Scientist: Which surface does this 91-residue minibinder cover? Its target is the ferredoxin component of the naphthalene 1,2-dioxygenase/salicylate 5-hydroxylase system from Pseudomonadota.

Target: MSNWTDVAAEADLFEGAGIPVSPGGRDIALFAVEGEVFATDNLCTHGNARLCDGFVEGHEIECPFHQGRFDLRTGEATLPPCTQPIKVWPVKVEGGRVFLSLG

Starting binder: NKPLNKLKEIKEKLKKKQKMAKKMLKAVKKKPKGKSEASLELMIRKINNQLIFAKQNAKELVLEYREEFLKQLSGEEAKIFEKLLEEVLNQ

In silico complex, binder last:
């Protein structure tokens, strides 16, 4: 049996925007891009910024403080000053709900 | 030329962020189905805060580079730089 955790209504997502969710006290950001949902740790690996407050461009999320970027699909840092990857979480959407695999 | 290109890049990135945020704000204000009024209000506030932060960040970047960049520019290039800088600051 998979260990999927219900974290949000799909209806709470806006295309091209991030929202925070806190399953089990973890600070995670969800992003809707081109009809897909992505999940990352919310805290930027460079600083104390929340990625859910950043700007989405294509499949990249830009940190709001110093404009480094990560790929939402892989978590790779794609623009300095971000150099360390951000953790990404598996996502599925079923029955209008967003689920994460937290381990 | 590189200082002028950097300032133009900062200005264009700010314009793009403003356009993206305004487009999203328009979409949120259409009250998409399935959203509570509380969630819509929070998203509107969040988008407005993103706009404020984008402006402040652009201003801080141009001011941080101003002194260094002006040392690299000729009189004519410096005038162009100051005009572009004012456009960002006077948002």
């Amino acid at each position: 049996m998979s260990n999927w955790t219900d974290v949000a209504a799909e209806a709470d997502l806006f295309e091209g925007a991030g929202i925070p969710v806190s399953p089990g006290g973890r600070d995670i950001a969800l992003f809707a891009v081109e009809g897909e949902v992505f999940a990352t740790d919310n805290l930027c690996t460079h600083g104390n910024a929340r990625l859910c407050d950043g700007f989405v461009e294509g499949h990249e999320i830009e940190c709001p403080f110093h404009q480094g970027r990560f790929d939402l699909r892989t978590g790779e840092a794609t623009l300095p000053p971000c150099t360390q990857p951000i953790k990404v979480w598996p996502v599925k959407v079923e029955g209008g709900r967003v689920f994460l695999s937290l381990g | 030329n590189k200082p002028l290109n950097k300032l133009k890049e900062i200005k264009e990135k700010l314009k793009k962020k403003q356009k993206m945020a305004k487009k999203m704000l328009k979409a949120v204000k259409k009250k998409p189905k399935g959203k509570s009024e509380a969630s819509l209000e929070l998203m509107i506030r969040k988008i407005n805060n993103q706009l404020i932060f984008a402006k402040q960040n652009a201003k801080e970047l141009v001011l941080e580079y101003r002194e260094e960049f002006l040392k690299q520019l000729s009189g004519e290039e410096a005038k162009i730089f100051e005009k572009l800088l004012e456009e960002v600051l006077n948002q």

Colleague: Two binder helices and their connecting loop cover the target's aromatic F14, F55 and F65 and its acidic D12, D53, E57 and E62. Every structure and change in binding here is computed, not measured. Each binder mutant is compared with the reference, the best design so far.

Scientist: Binder K17, in the first helix, rests on target F55 and forms a salt bridge with target E62. Is K17H a gain-of-affinity mutation?

Colleague: Yes, predicted affinity improves, making this the reference. Histidine keeps the F55 contact and hydrogen-bonds to E62, while binder K13 takes up the salt bridge and bonds to target Q67. A ring may suit this partly aromatic, partly acidic spot.

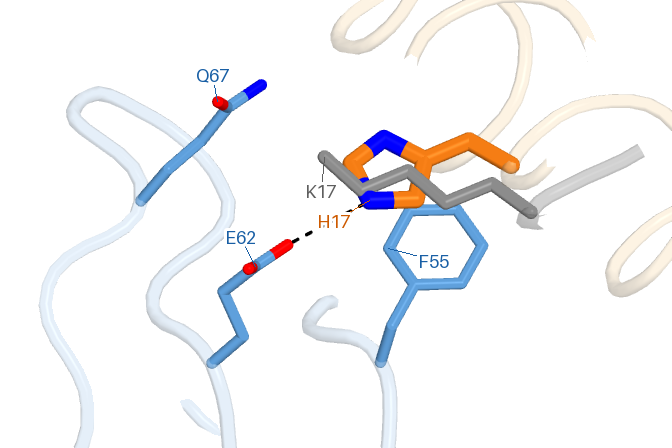
K17H with target F55, E62 and Q67, showing the old side chain gray, the new orange and target residues blue. Throughout, dashed lines are the polar contacts of just the one model drawn; the text goes by what most predictions agree on, which may be fewer bonds.

Scientist: Binder M20 touches target F55, and S39 hydrogen-bonds to target D12. Is binding enhanced by M20I/S39H?

Colleague: No, predicted binding is greatly diminished, with no reliable placement of the binder. Branched isoleucine or bulky histidine might fit poorly, but their effects are inseparable.

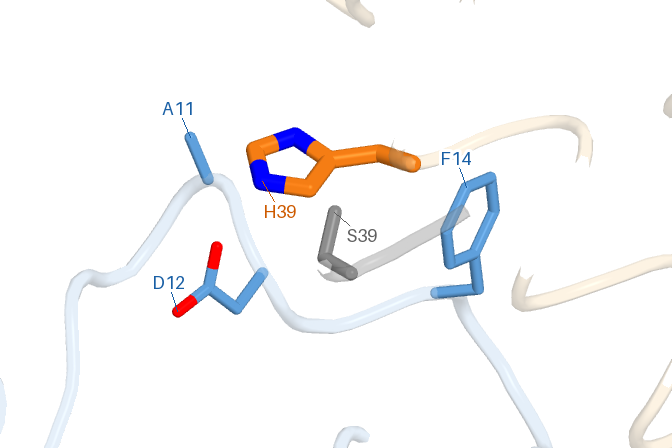
S39H with target A11, D12 and F14.

Scientist: Binder H17 meets target F55 and E62, while Q50, in the second helix, bonds to the backbone of target D53 and G54. Does H17Y/Q50M reduce affinity?

Colleague: No, modelled affinity stays about level. Tyrosine keeps both of histidine's partners. Methionine loses the backbone bonds but still lies against target D53 and F55, which may suffice.

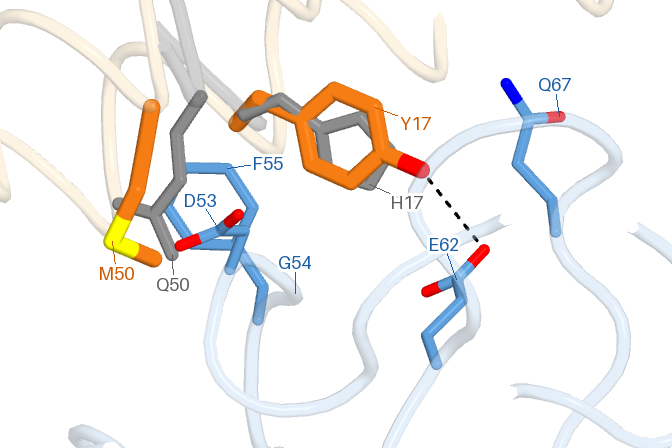
H17Y/Q50M with target D53, G54, F55 and E62.

Scientist: Binder K13 engages target E62 and Q67, and A21 grazes target F55. Is K13G/A21I a stronger binder than the reference?

Colleague: No, it is predicted to be weaker. Isoleucine gains packing on F55, but glycine gives up lysine's bonds, although binder K16 now pairs with E62. Glycine might also loosen the helix, but neither mutation is tested alone.

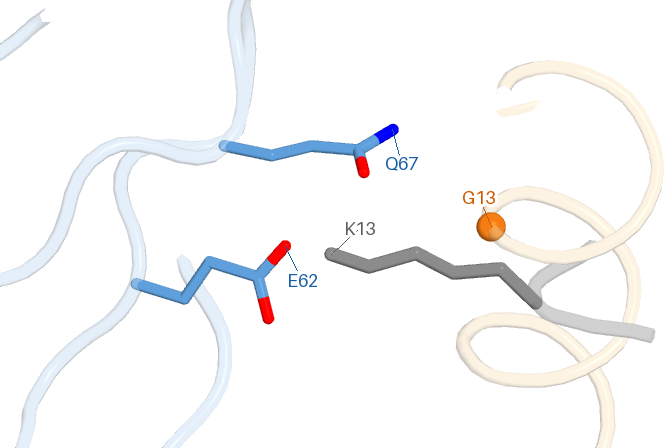
K13G with target E62 and Q67.

Scientist: Binder H17 sits against target F55 and E62, and N49 just brushes target D53. What's H17M/N49Y likely to do to binding?

Colleague: Likely diminish it sharply; no convincing complex is predicted. Methionine cannot replace histidine's hydrogen bond and tyrosine may crowd D53, so either could contribute.

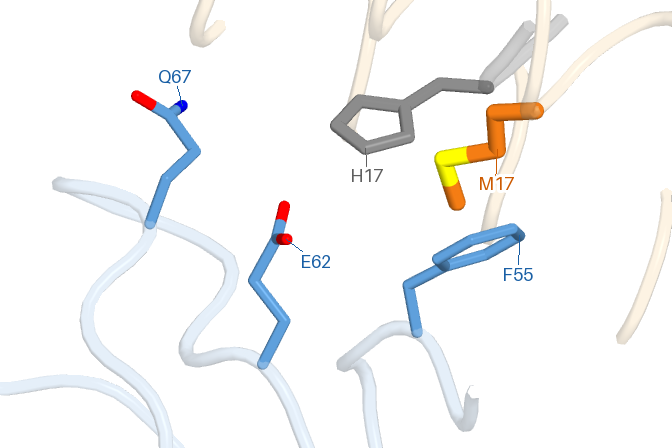
H17M with target F55, E62 and Q67.

Scientist: Binder V28, in the first helix, leans on target F14. Does V28I weaken or strengthen binding?

Colleague: It weakens predicted binding. Isoleucine still touches F14, while binder S36 and S39 lose their hydrogen bonds to target D12. The contacts don't establish why so small a change hurts.

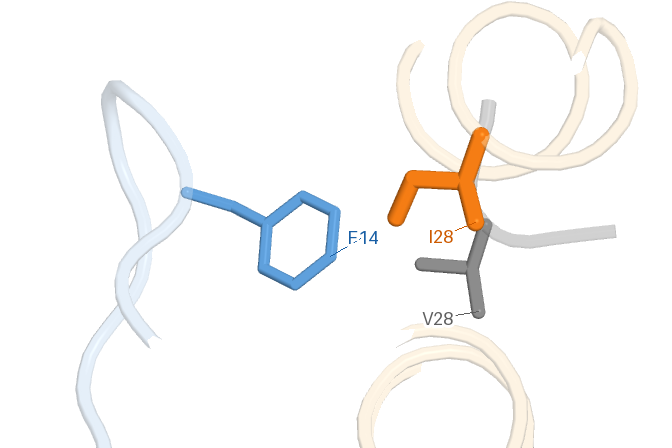
V28I with target F14.

Scientist: Is Q50M alone, replacing the glutamine bonded to target D53 and G54, a gain-of-affinity mutation?

Colleague: No, computed affinity is about unchanged. Packing on target D53 and F55 survives, and a salt bridge from binder K46 to D53 may offset the lost bonds.

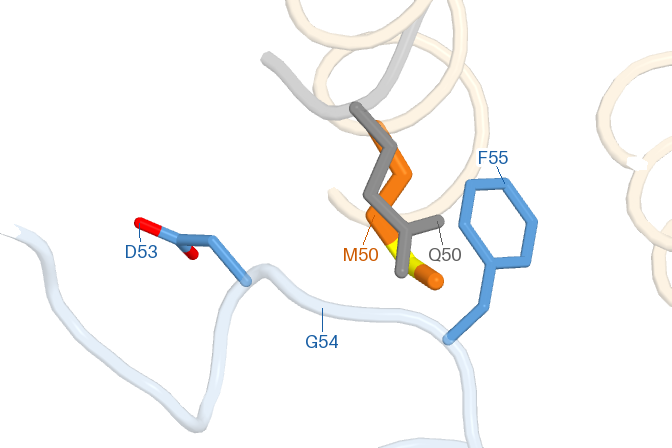
Q50M with target D53, G54 and F55.

Scientist: Binder N57, in the second helix, hydrogen-bonds to the backbone of target P64 and F65. Is binding enhanced by N57D?

Colleague: No, it is diminished in the prediction. Aspartate bonds to target Q67 instead, probably because it cannot donate hydrogen bonds to backbone carbonyls. Its charge may also suit this acidic surface poorly.

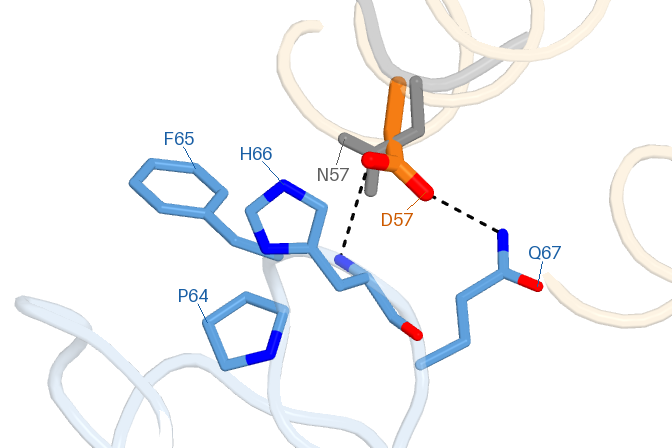
N57D with target P64, F65 and Q67.

Scientist: Binder S36, in the loop, bonds to target D12 through backbone and side chain, while N49 hardly reaches target D53. Does S36M/N49H reduce affinity?

Colleague: Yes, predicted affinity falls steeply, leaving no dependable binding arrangement. Losing serine's hydroxyl could matter, but so could adding histidine.

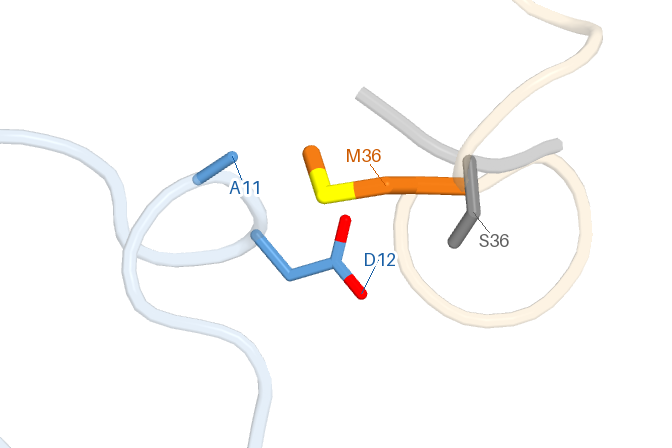
S36M, overlaid on the reference pose, with target A11 and D12.

Scientist: Beside that serine, binder K35 bonds to the backbone of target A11 and L13 and lies against target F14. Is K35R/S36V stronger than the reference?

Colleague: No, it is modelled as far weaker, without a trustworthy pose. Arginine preserves the charge, so the loop may depend on lysine's shape, serine's hydroxyl or both.

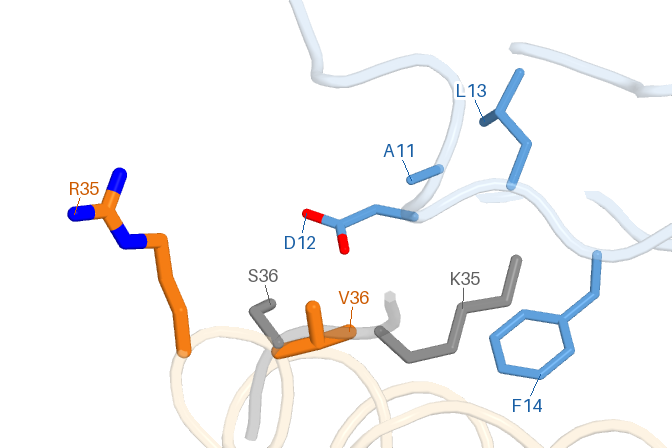
K35R/S36V, overlaid on the reference pose, with target A11, D12, L13 and F14.

Scientist: Binder F53, in the second helix, covers target D53, P64 and F65. What's F53L likely to do?

Colleague: Little, by prediction. Leucine loses F65 but keeps the other two, so a smaller hydrophobe seems adequate. The same bonds to target D12 vanish as with V28I, so their loss alone hardly explains that result.

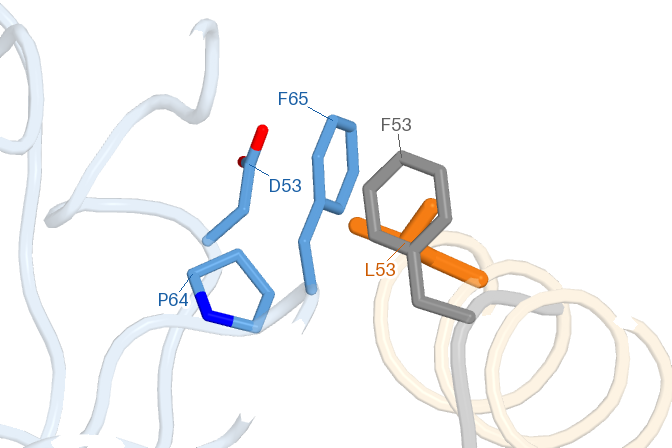
F53L with target D53, P64 and F65.

Scientist: Binder H17 bonds to target E62, and K35 to target A11 and L13. Does H17I/K35I weaken or strengthen binding?

Colleague: It greatly weakens predicted binding, and the binder's position becomes uncertain. Isoleucine side chains cannot hydrogen-bond, which could be costly at either site.

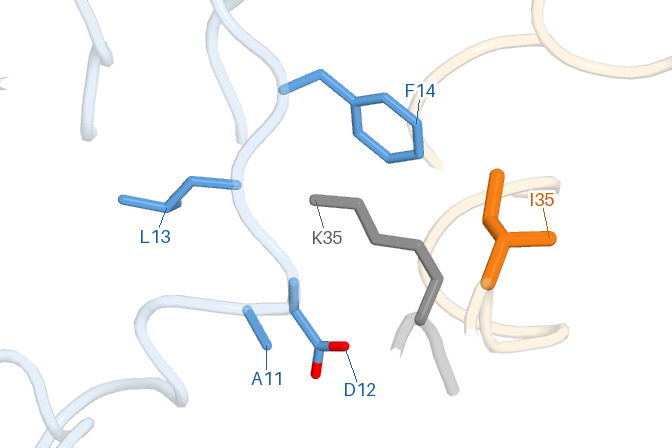
K35I, overlaid on the reference pose, with target A11, L13 and F14.

Scientist: Back at binder N57, which holds the backbone of target P64 and F65, is N57S a gain-of-affinity mutation?

Colleague: No, expected affinity is essentially unchanged, so the reference stays. Serine keeps both backbone bonds, presumably because its hydroxyl is a donor, unlike aspartate.

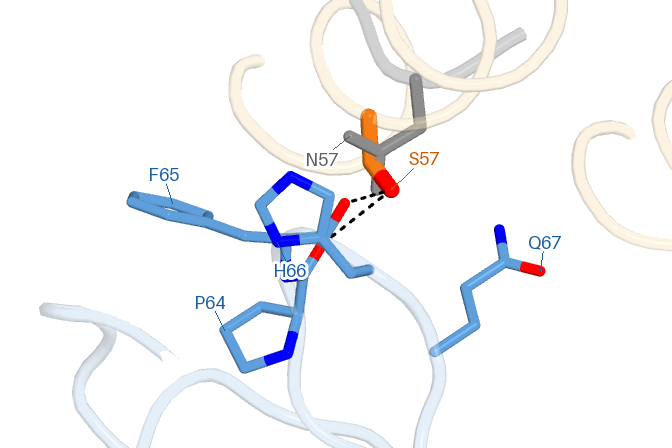
N57S with target P64, F65 and Q67.

Scientist: Is binding enhanced by V28W, replacing the valine against target F14?

Colleague: No, it is essentially unaltered in the model. Tryptophan keeps F14 and reaches target A17 and the backbone of target E15, but the binder's loop loses bonds to target A11 and D12, perhaps cancelling the gain. Bulk alone, then, seems not to explain V28I.

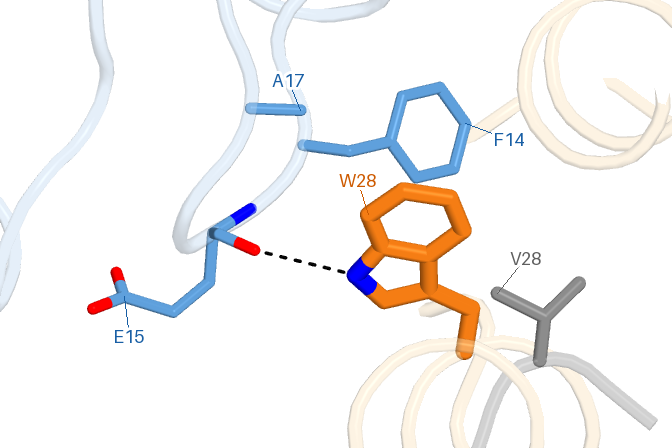
V28W with target F14, E15 and A17, the reference overlaid on the mutant's pose.

Scientist: Binder K46, in the second helix, bonds to the backbone of target G18 and C52, and N57 to that of target P64 and F65. Does K46I/N57S reduce affinity?

Colleague: No, it greatly raises predicted affinity, and this mutant becomes the reference. Isoleucine settles against target I19, and serine bonds to target F65 and Q67. Binder N49 now bonds to target D53, and binder A54 meets target F55. Since N57S alone is neutral, K46I probably drives the gain, perhaps by sparing the cost of burying a charge, though the two may cooperate.

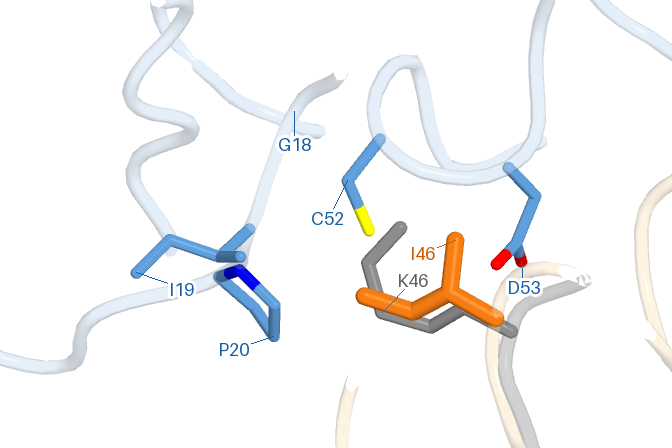
K46I with target G18, I19, C52 and D53.

Scientist: Binder S39 touches and hydrogen-bonds to target D12. Is S39A stronger than this new reference?

Colleague: No, they are predicted to be equivalent. Alanine retains contact without the bond, suggesting the hydroxyl is dispensable.

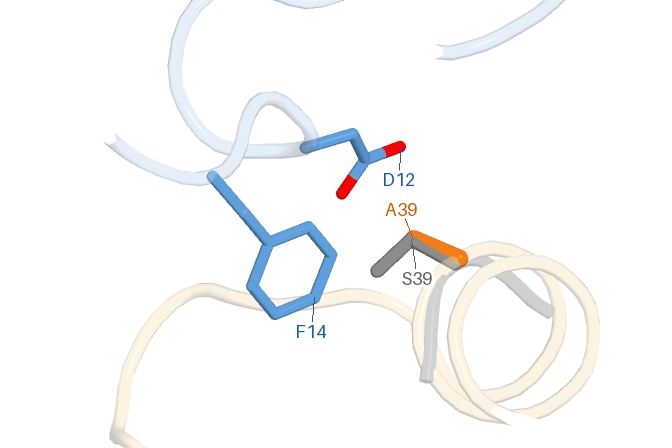
S39A with target D12 and F14.

Scientist: Binder P32, in the loop, has no lasting target contact, while Q50 touches target D53 and F55 and bonds to target G54. What's P32S/Q50K likely to do?

Colleague: It is expected to diminish binding. Lysine bonds to the backbone of target C52 and G54, but binder K35 and S36 lose some contacts. Removing proline might loosen the loop, or lysine might be costly to bury.

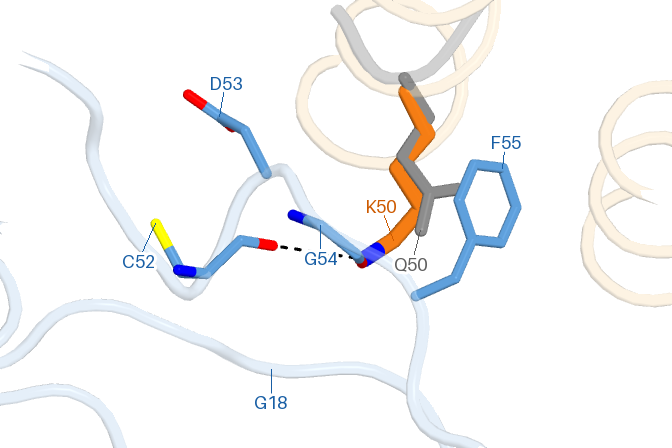
Q50K with target C52, D53, G54 and F55.

Scientist: Binder K71, in the second helix, makes no consistent target contact. Does K71P weaken or strengthen binding?

Colleague: Neither; computed binding holds steady. Proline makes no contact either. It usually disrupts helices, but may be too remote here to matter.

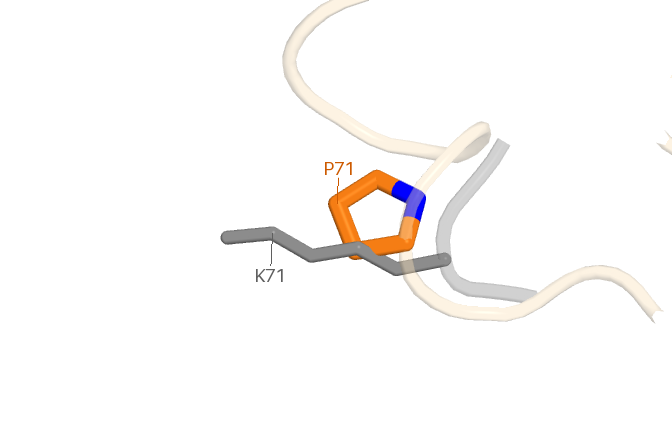
K71P, with no target residue close enough to draw.

Scientist: Which design comes out best?

Colleague: K17H/K46I/N57S, predicted to bind far better than the start, with a confidently modelled interface: NKPLNKLKEIKEKLKKHQKMAKKMLKAVKKKPKGKSEASLELMIRIINNQLIFAKQSAKELVLEYREEFLKQLSGEEAKIFEKLLEEVLNQ

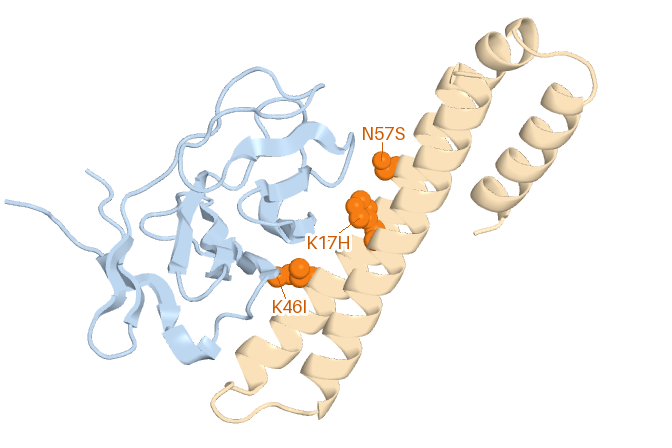
The final complex, target pale blue and binder pale orange, with side chains that differ from the start as orange spheres.

Scientist: What does this target want from a binder?

Colleague: The predictions favor a hydrophobic center with polar edges. Binder I46 meets target I19; binder V28, L40 and M43 cover target F14; and binder H17, M20, Q50 and A54 surround target F55. At binder position 53, phenylalanine or leucine serves against target P64.

At the edges, they favor a hydrogen-bonding ring at binder 17 for target E62, a small donor at 57 for the target backbone near F65, and a small residue at 39. Binder K13, K35 and S36 look worth keeping, though that evidence comes from paired mutations.

They argue against V28I and N57D and, less certainly, against aliphatic residues at binder 17 or bulky rings at 49. Extra contacts alone, as V28W shows, need not improve predicted binding.